# Designing a nanobody against Gar1

Gar1 is a component of the H/ACA RNA-protein complex, which converts uridine in RNA to pseudouridine. The target here is Gar1 from Candidatus Methanomassiliicoccus intestinalis, and the binder is a 122-residue nanobody.

Target sequence: MKFLGTVSKINYDGKLIVRGSFAPNPRDRIVDNRNKPVGQVGRVFGPVDSPYILVRPNGKGGMLSLIGKQVYIEEVTYNAKGKRRDRRN

Starting nanobody: QVQLVESGGGLVQPGGSLRLSCAASGFTSGISVMGWYRQAPGKQRELVARFYSYGGTNYADSVKGRFTISGDNAKNTVYLQMNSLKPEDTAVYYCNAIVLSDDDFDASYDYWGQGTQVTVSS

Here is the predicted structure of the unmutated complex.
Amino acid sequence: MKFLGTVSKINYDGKLIVRGSFAPNPRDRIVDNRNKPVGQVGRVFGPVDSPYILVRPNGKGGMLSLIGKQVYIEEVTYNAKGKRRDRRN
Amino acid sequence: QVQLVESGGGLVQPGGSLRLSCAASGFTSGISVMGWYRQAPGKQRELVARFYSYGGTNYADSVKGRFTISGDNAKNTVYLQMNSLKPEDTAVYYCNAIVLSDDDFDASYDYWGQGTQVTVSS
């Protein structure tokens, strides 16, 4: 997993704002330091080398202590065999 | 059918307590935020409290320490415990639910209940 940034704010509608160290791709999956799901990247705006990243949260289950949380881009593992959705990024 | 059903409003003396409930039904997507707003006659609707699906809360300064929002995710229900009520808390209280859009990843939609009257009077 690749370090993305730190959760800085929670919006009124429940989306997260991450202050990033780089601009991720839209829909990139975001995890915590234990590789547990946090959400997916939406809009990216602001400075190129220190962007603001809008993250749509997972919306269910175990809650994280969110503000101040370090978050990461989930590493994609391609399975050359087995039954996965075949269109992996 | 999407519905928000409020209950628990009424008439109470100053210093009294009320507990409001809001039950959500008919939502096909998860609810991101549930909350309470209020509107007194001749005033704008104002935030009272928010309950985020992942556990956080937010309160208006005027109610901190007196009001507590809580949720029951299994029932898609939120509660507002209102203690130490004052005449200035008299208003119609509206339940609000916010759902993140399935069609537009960056958009959200608000849903509102019909409101329940809270009157604090001697």
């Amino acid at each position: 997993m690749k370090f993305l940034g730190t959760v800085s704010k929670i919006n009124y509608d429940g989306k997260l704002i991450v202050r990033g160290s780089f601009a991720p791709n839209p829909r990139d999956r975001i995890v915590d330091n234990r590789n547990k799901p946090v959400g997916q990247v939406g809009r990216v705006f602001g400075p190129v080398d220190s962007p603001y990243i809008l993250v749509r949260p997972n919306g269910k289950g175990g809650m994280l202590s969110l503000i101040g949380k370090q978050v990461y881009i989930e590493e994609v593992t391609y399975n050359a065999k087995g039954k996965r959705r075949d269109r992996r990024n | 059918q999407v519905q928000l059903v409020e209950s628990g409003g009424g008439l109470v003396q100053p210093g009294g307590s009320l507990r409001l409930s809001c039950a959500a039904s008919g939502f096909t997507s998860g609810i991101s935020v549930m909350g309470w707003y209020r509107q007194a006659p001749g005033k704008q609707r104002e935030l009272v409290a928010r309950f985020y699906s992942y556990g956080g809360t937010n309160y208006a300064d005027s109610v901190k320490g007196r009001f507590t929002i809580s949720g029951d995710n299994a029932k898609n229900t939120v509660y507002l415990q209102m203690n130490s009520l004052k005449p200035e808390d008299t208003a119609v209280y509206y339940c609000n639910a916010i759902v993140l859009s399935d069609d537009d990843f960056d958009a959200s939609y608000d849903y509102w209940g019909q409101g329940t009257q809270v009157t604090v009077s001697s």

The site spans strands and loops, including target residues Ile10 to Leu16, Gly42, Arg43 and Leu54 to Leu66. Nanobody numbering is sequential rather than by an antibody scheme. Each trial mutates the baseline, the best nanobody so far. All structures and binding effects are computed estimates that only experiments could confirm.

## Trial 1

Y54K + L100I + S101F alters two loops. Tyr54 in CDR2 rests against target Ile10, Gly14, Pro57, Met63 and Leu66. In CDR3, Leu100 contacts target Asp13, Lys15 and Arg56, and the Ser101 backbone hydrogen-bonds to that arginine.

Predicted binding is much weaker, and no reliable pose emerges. Placing charged lysine on a nonpolar patch may be costly, but any of the mutations could contribute.

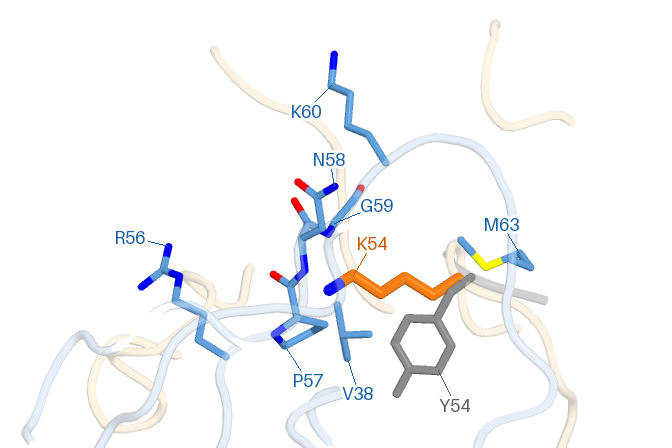
Y54K laid onto the baseline pose near target Pro57 and Met63, with the old side chain gray, the new one orange and target residues blue. In every panel, a dashed line is a polar contact in that particular model; only those that persist from model to model count as bonds in the text.

## Trial 2

In Y52F + S101E + F105W, the Ser101 change accompanies two aromatic swaps. Tyr52 in CDR2 lies against target Ile10 and Gly14, and Phe105 in CDR3 against target Arg27, Gln40, Gly42 and Arg56.

The variant is a poorer predicted binder. Phe52 and Glu101 retain their predecessors' contacts. Trp105 gains a backbone hydrogen bond to target Lys15 but leaves Gln40 and Arg56, so its larger ring may fit less well.

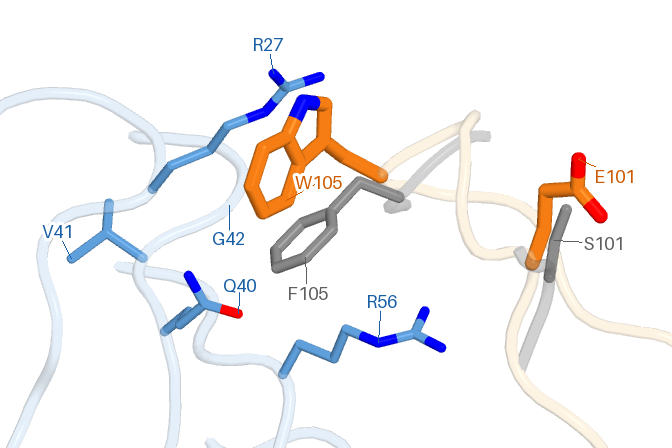
F105W and S101E beside target Arg27, Gly42 and Arg56.

## Trial 3

S53Q + S101R lengthens two serines. Ser53 in CDR2 has no lasting target contact, while Ser101 bonds through its backbone to target Arg56.

Predicted binding is far weaker, with no dependable pose. Repulsion between the new arginine and target Arg56 is plausible, although Gln53 may share the blame.

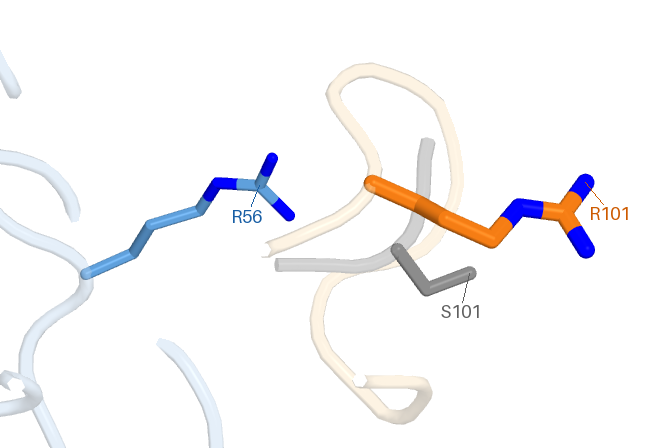
S101R overlaid on the baseline pose beside target Arg56.

## Trial 4

Y54T + L100W shrinks the residue on the target's Pro57, Met63 and Leu66 patch and enlarges the one against target Asp13, Lys15 and Arg56.

Predicted binding is essentially unchanged, and the baseline stays. Thr54 still touches target Pro57 and Met63 and forms a backbone hydrogen bond with Gly61. Trp100 covers target Lys15, Arg56 and Pro57 and bonds to the Asp13 backbone. Its added surface may offset the lost tyrosine ring.

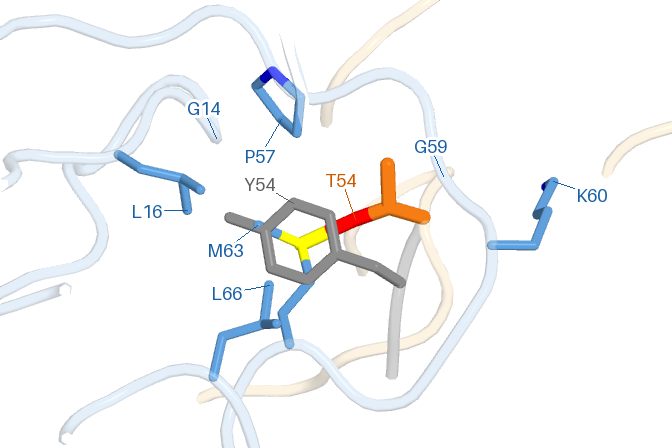
Y54T near target Pro57, Met63 and Leu66.

## Trial 5

Y54A + S108I cuts Tyr54, on the nonpolar patch, down to a methyl group. It also replaces Ser108 in CDR3, which hydrogen-bonds to target Asp13.

This is a much poorer predicted binder, and its placement is uncertain. Alanine offers little packing surface and isoleucine has no hydroxyl for the aspartate, so either change could matter.

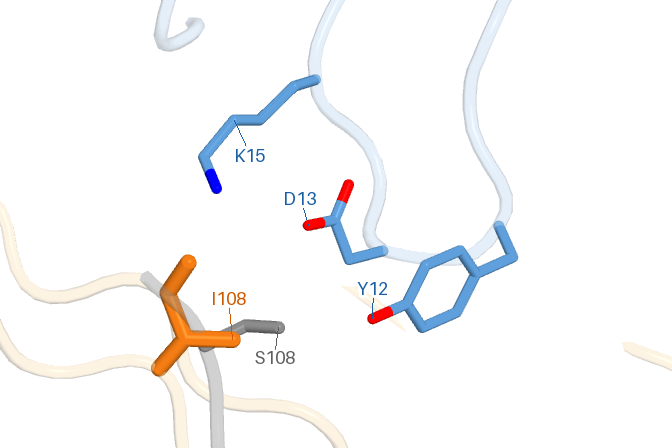
S108I superimposed on the baseline pose near target Tyr12, Asp13 and Lys15.

## Trial 6

G56S adds a side chain to CDR2 where Gly56 makes no persistent target contact.

Predicted binding is stronger, and this variant becomes the baseline. Ser56 only brushes target Ile10, Met63 and Leu66, while binder Tyr54 loses contact with Ile10. These contacts hardly explain the gain, though replacing flexible glycine may steady the loop.

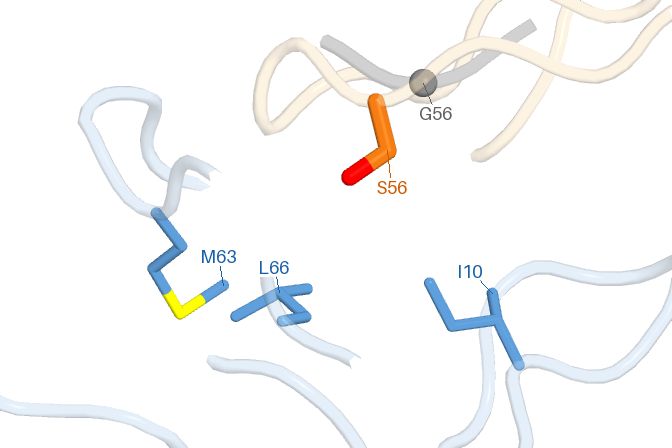
G56S beside target Ile10, Met63 and Leu66.

## Trial 7

N58L + A107K + D110H changes peripheral positions. Binder Asn58 in CDR2 has no regular target contact; in CDR3, Ala107 grazes target Lys15 and Asp110 grazes target Tyr12.

The result is a better predicted binder, and all three mutations carry forward. His110 packs against target Tyr12, whereas Leu58 and Lys107 make no stable contact. Binder Leu100 gains a backbone hydrogen bond to target Arg56, and Phe105 reaches target Lys15. Ring-to-ring packing by histidine may help, but its contribution is not isolated.

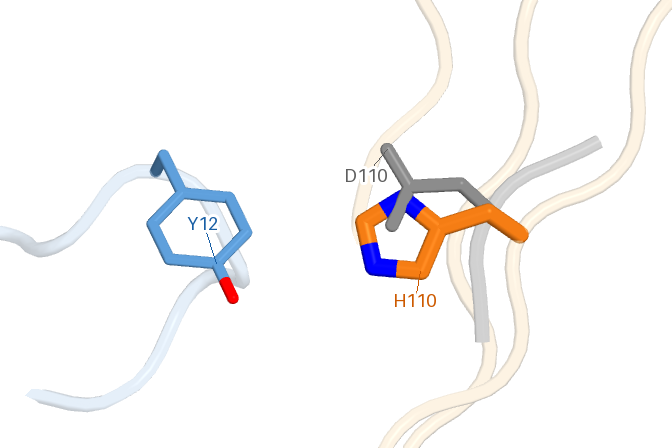
D110H next to target Tyr12.

## Trial 8

S53F + D106W introduces two aromatic rings. Ser53 lightly touches target Gly61, and Asp106 in CDR3 forms a salt bridge with target Arg43.

Predicted binding becomes much weaker. Phe53 finds no consistent partner, and Trp106 lies against target Arg43 and Leu54 with no charge to pair with the arginine. The missing salt bridge is a likely contributor.

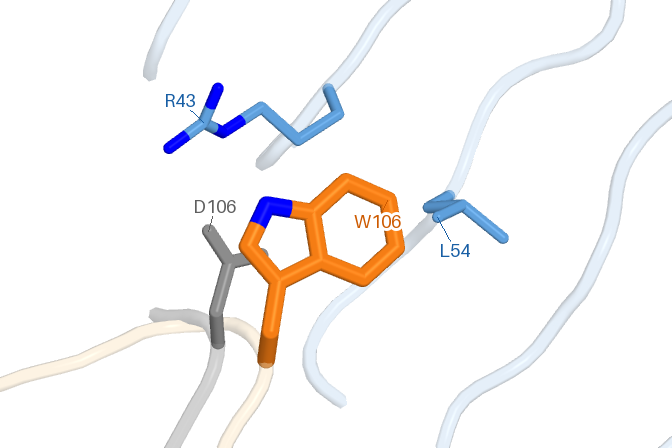
D106W beside target Arg43 and Leu54.

## Trial 9

S53Y + S56Y places two tyrosines in CDR2. Ser53 skims target Gly61, and Ser56 now hydrogen-bonds to the backbone of target Met63.

The pair gives stronger predicted binding and joins the baseline. Tyr53 rests on target Pro57 and Gly59 and hydrogen-bonds to the backbone of Pro57, Asn58 and Gly59. Tyr56 covers target Ile10, which Tyr54 gives up. Tyrosine probably suits this loop by combining a flat surface with a hydroxyl for exposed backbone, though neither mutation is tested alone.

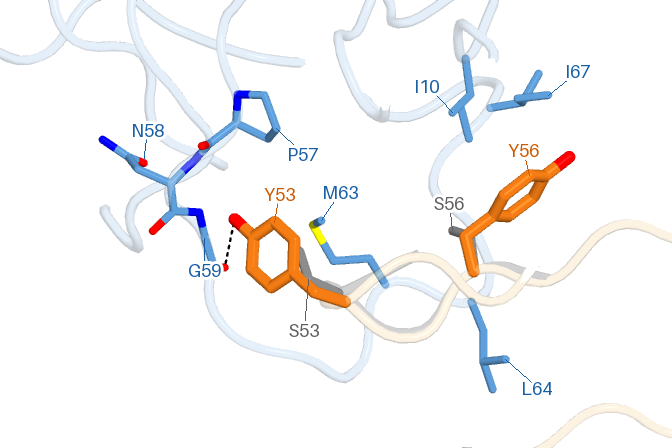
S53Y and S56Y near target Ile10, Pro57, Asn58 and Gly59.

## Trial 10

Y52R + D102Q + F105R changes three contact residues. Tyr52 covers target Ile10 and Gly14 and bonds to the Asn11 backbone. Asp102 in CDR3 pairs with target Arg56, and Phe105 sits among target Lys15, Gly42, Arg43, Leu54, Val55 and Arg56.

The variant is a far poorer predicted binder, without a trustworthy pose. Losing two rings and a salt bridge while adding positive charge probably suits this basic surface badly.

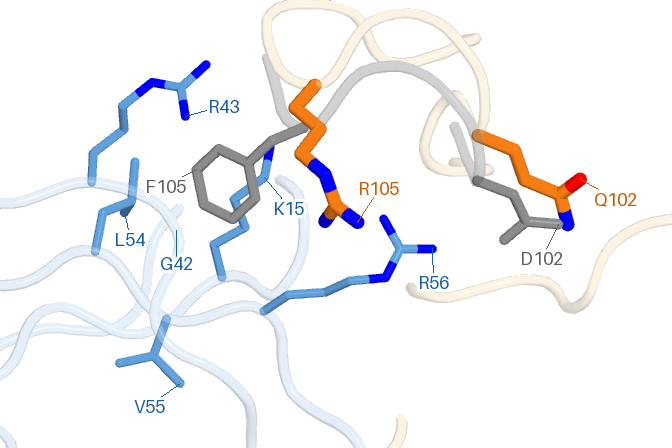
F105R and D102Q laid onto the baseline pose near target Lys15, Arg43 and Arg56.

## Trial 11

Y53L + L100K replaces the tyrosine bonded to the target's Pro57 to Gly59 backbone and the leucine against target Asp13, Lys15 and Arg56.

Predicted binding is much weaker, and the complex cannot be modelled with confidence. Leu53 lacks a hydroxyl, and Lys100 would add positive charge near two basic target residues. Both may count against the variant.

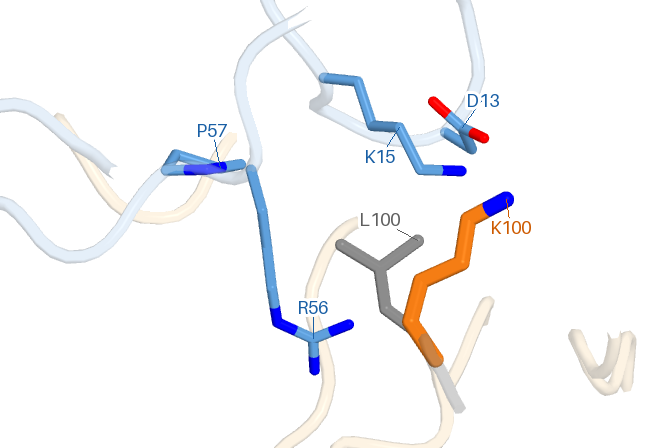
L100K overlaid on the baseline pose near target Asp13, Lys15 and Arg56.

## Trial 12

Y53S + Y54F + Y56L exchanges three CDR2 tyrosines. Tyr53 holds the target's Pro57 to Gly59 stretch, and Tyr56 covers target Ile10. Tyr54 lies on the nonpolar patch, hydrogen-bonding to the target Gly14 backbone and, through its own backbone, to Gly62 and Met63.

A much poorer predicted binder results. Ser53 disengages, Leu56 scarcely reaches target Ile10, and Phe54 keeps nonpolar contacts without the hydrogen bonds. The cost is probably spread across the loop.

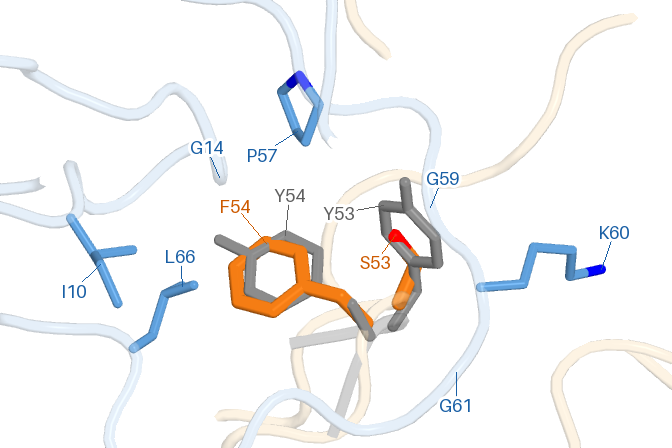
Y54F and Y53S near target Gly14, Pro57, Gly59 and Leu66.

## Trial 13

L100A shortens the side chain lying against target Asp13, Lys15 and Arg56.

This single mutation makes predicted binding far weaker. Ala100 makes only glancing contact with target Lys15 and Arg56, and the backbone bond to Arg56 disappears. Binder Ser32 and Tyr53 also lose hydrogen bonds. The position seems to need enough bulk to cover the nonpolar stems of these charged residues, consistent with the tolerated tryptophan in trial 4.

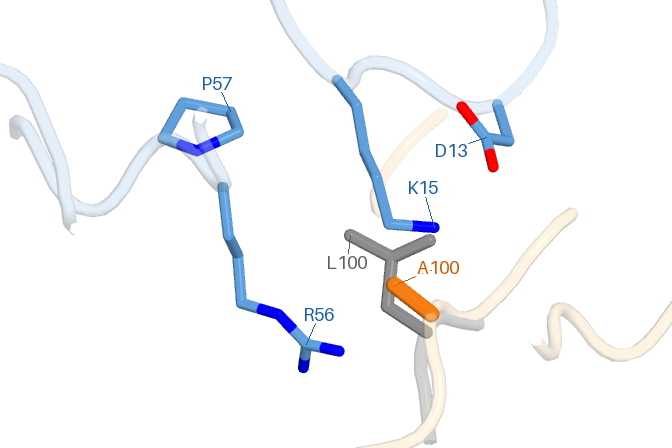
L100A beside target Asp13, Lys15 and Arg56.

## Trial 14

Y56M + L100T + S101R replaces the ring on target Ile10 and two CDR3 residues whose backbones bond to target Arg56.

Predicted binding is again much weaker, and no convincing pose is found. Threonine may be too small at position 100, and Arg101 may repel target Arg56. The effect of Met56 cannot be separated.

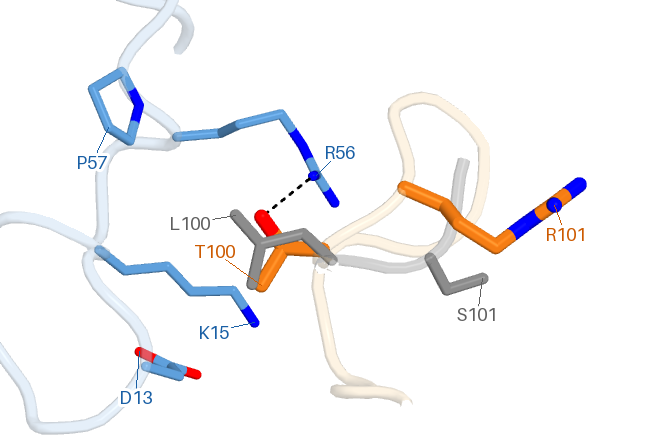
L100T and S101R superimposed on the baseline pose near target Lys15 and Arg56.

## Trial 15

Y54L puts an aliphatic side chain where tyrosine contacts target Gly14, Pro57, Met63 and Leu66 and hydrogen-bonds to the target backbone.

The mutant is a much poorer predicted binder. Leu54 touches only target Gly59 and Leu66, and neighbouring Tyr53 loses its packing on target Pro57 and its bond to Asn58. Hydrophobicity alone appears insufficient. Threonine is tolerated in trial 4, but alongside Trp100 and before Tyr53 is present.

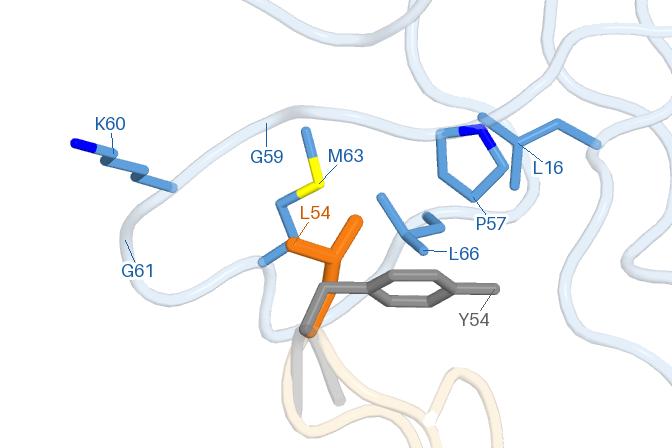
Y54L near target Pro57, Gly59, Met63 and Leu66.

## Trial 16

Y52S removes the ring that covers target Ile10 and Gly14 and carries a hydroxyl to the Asn11 backbone.

Predicted binding is far weaker. Ser52 hardly reaches target Ile10 or Gly14, and binder Tyr53 loses much of its hold on the target loop. The ring probably both fills the space over the glycine and helps position CDR2.

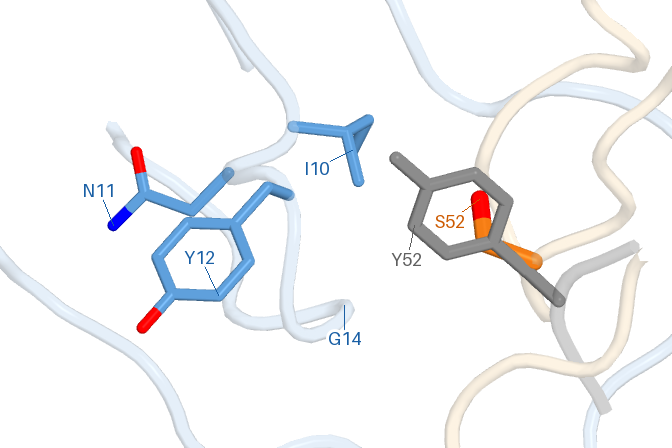
Y52S beside target Ile10, Asn11 and Gly14.

## Trial 17

Y54F + S101R removes the hydroxyl from the tyrosine bonded to target Gly14 and replaces the serine whose backbone bonds to target Arg56.

This combination is a far poorer predicted binder. Phe54 retains the backbone bonds to target Gly62 and Met63 but loses Gly14, while Arg101 only grazes target Arg56. The missing hydroxyl and charge repulsion are both plausible causes.

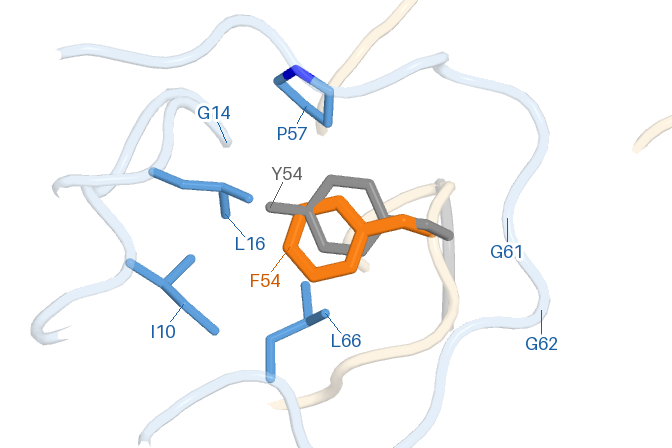
Y54F near target Ile10, Gly14, Pro57 and Leu66.

## Trial 18

L100E + F105D substitutes acids for two hydrophobic residues, both of which lie against target Lys15 and Arg56.

Predicted binding is much weaker, with no well-defined pose. Although the target is basic here, opposite charge apparently cannot replace nonpolar packing at both positions.

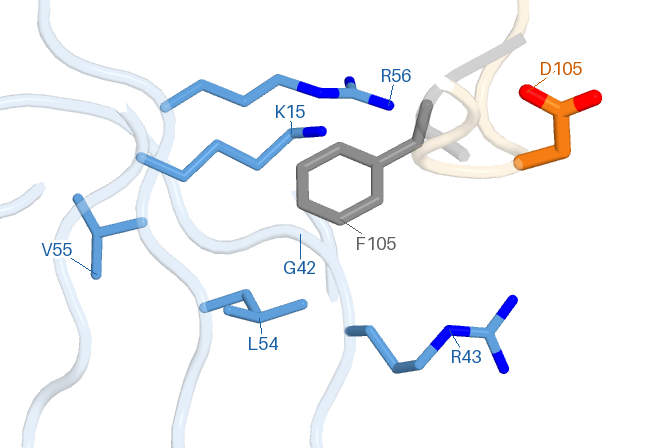
F105D laid onto the baseline pose near target Lys15, Arg43 and Arg56.

## What the target asks of a binder

The best design comes from trial 9 and carries S53Y + G56Y + N58L + A107K + D110H. It is a far better predicted binder than the starting nanobody, with a confidently modelled interface.

Final nanobody: QVQLVESGGGLVQPGGSLRLSCAASGFTSGISVMGWYRQAPGKQRELVARFYYYGYTLYADSVKGRFTISGDNAKNTVYLQMNSLKPEDTAVYYCNAIVLSDDDFDKSYHYWGQGTQVTVSS

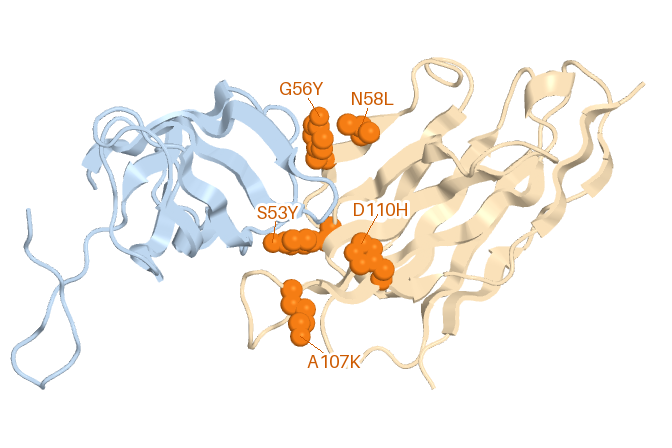
The whole final complex, with the target pale blue, the binder pale orange and side chains that differ from the start as orange spheres.

In CDR2, the predictions favor tyrosines at positions 52, 53, 54 and 56, which cover the target's Ile10, Gly14, Pro57, Met63 and Leu66 and bond to exposed backbone. Single mutations support Tyr52 and Tyr54 most directly.

In CDR3, they favor a bulky nonpolar residue at 100 and phenylalanine at 105 against the stems of target Lys15 and Arg56. Asp102 and Asp106 supply salt bridges to target Arg56 and Arg43, serine remains preferred at 101, and His110 meets target Tyr12. Except for position 100, these preferences rest on combined mutations.

The predictions argue against shrinking Tyr52 or Leu100, replacing Tyr54 with leucine, or removing the salt bridges. They also disfavor charged side chains at the packing positions 100 and 105, and added positive charge near target Arg56.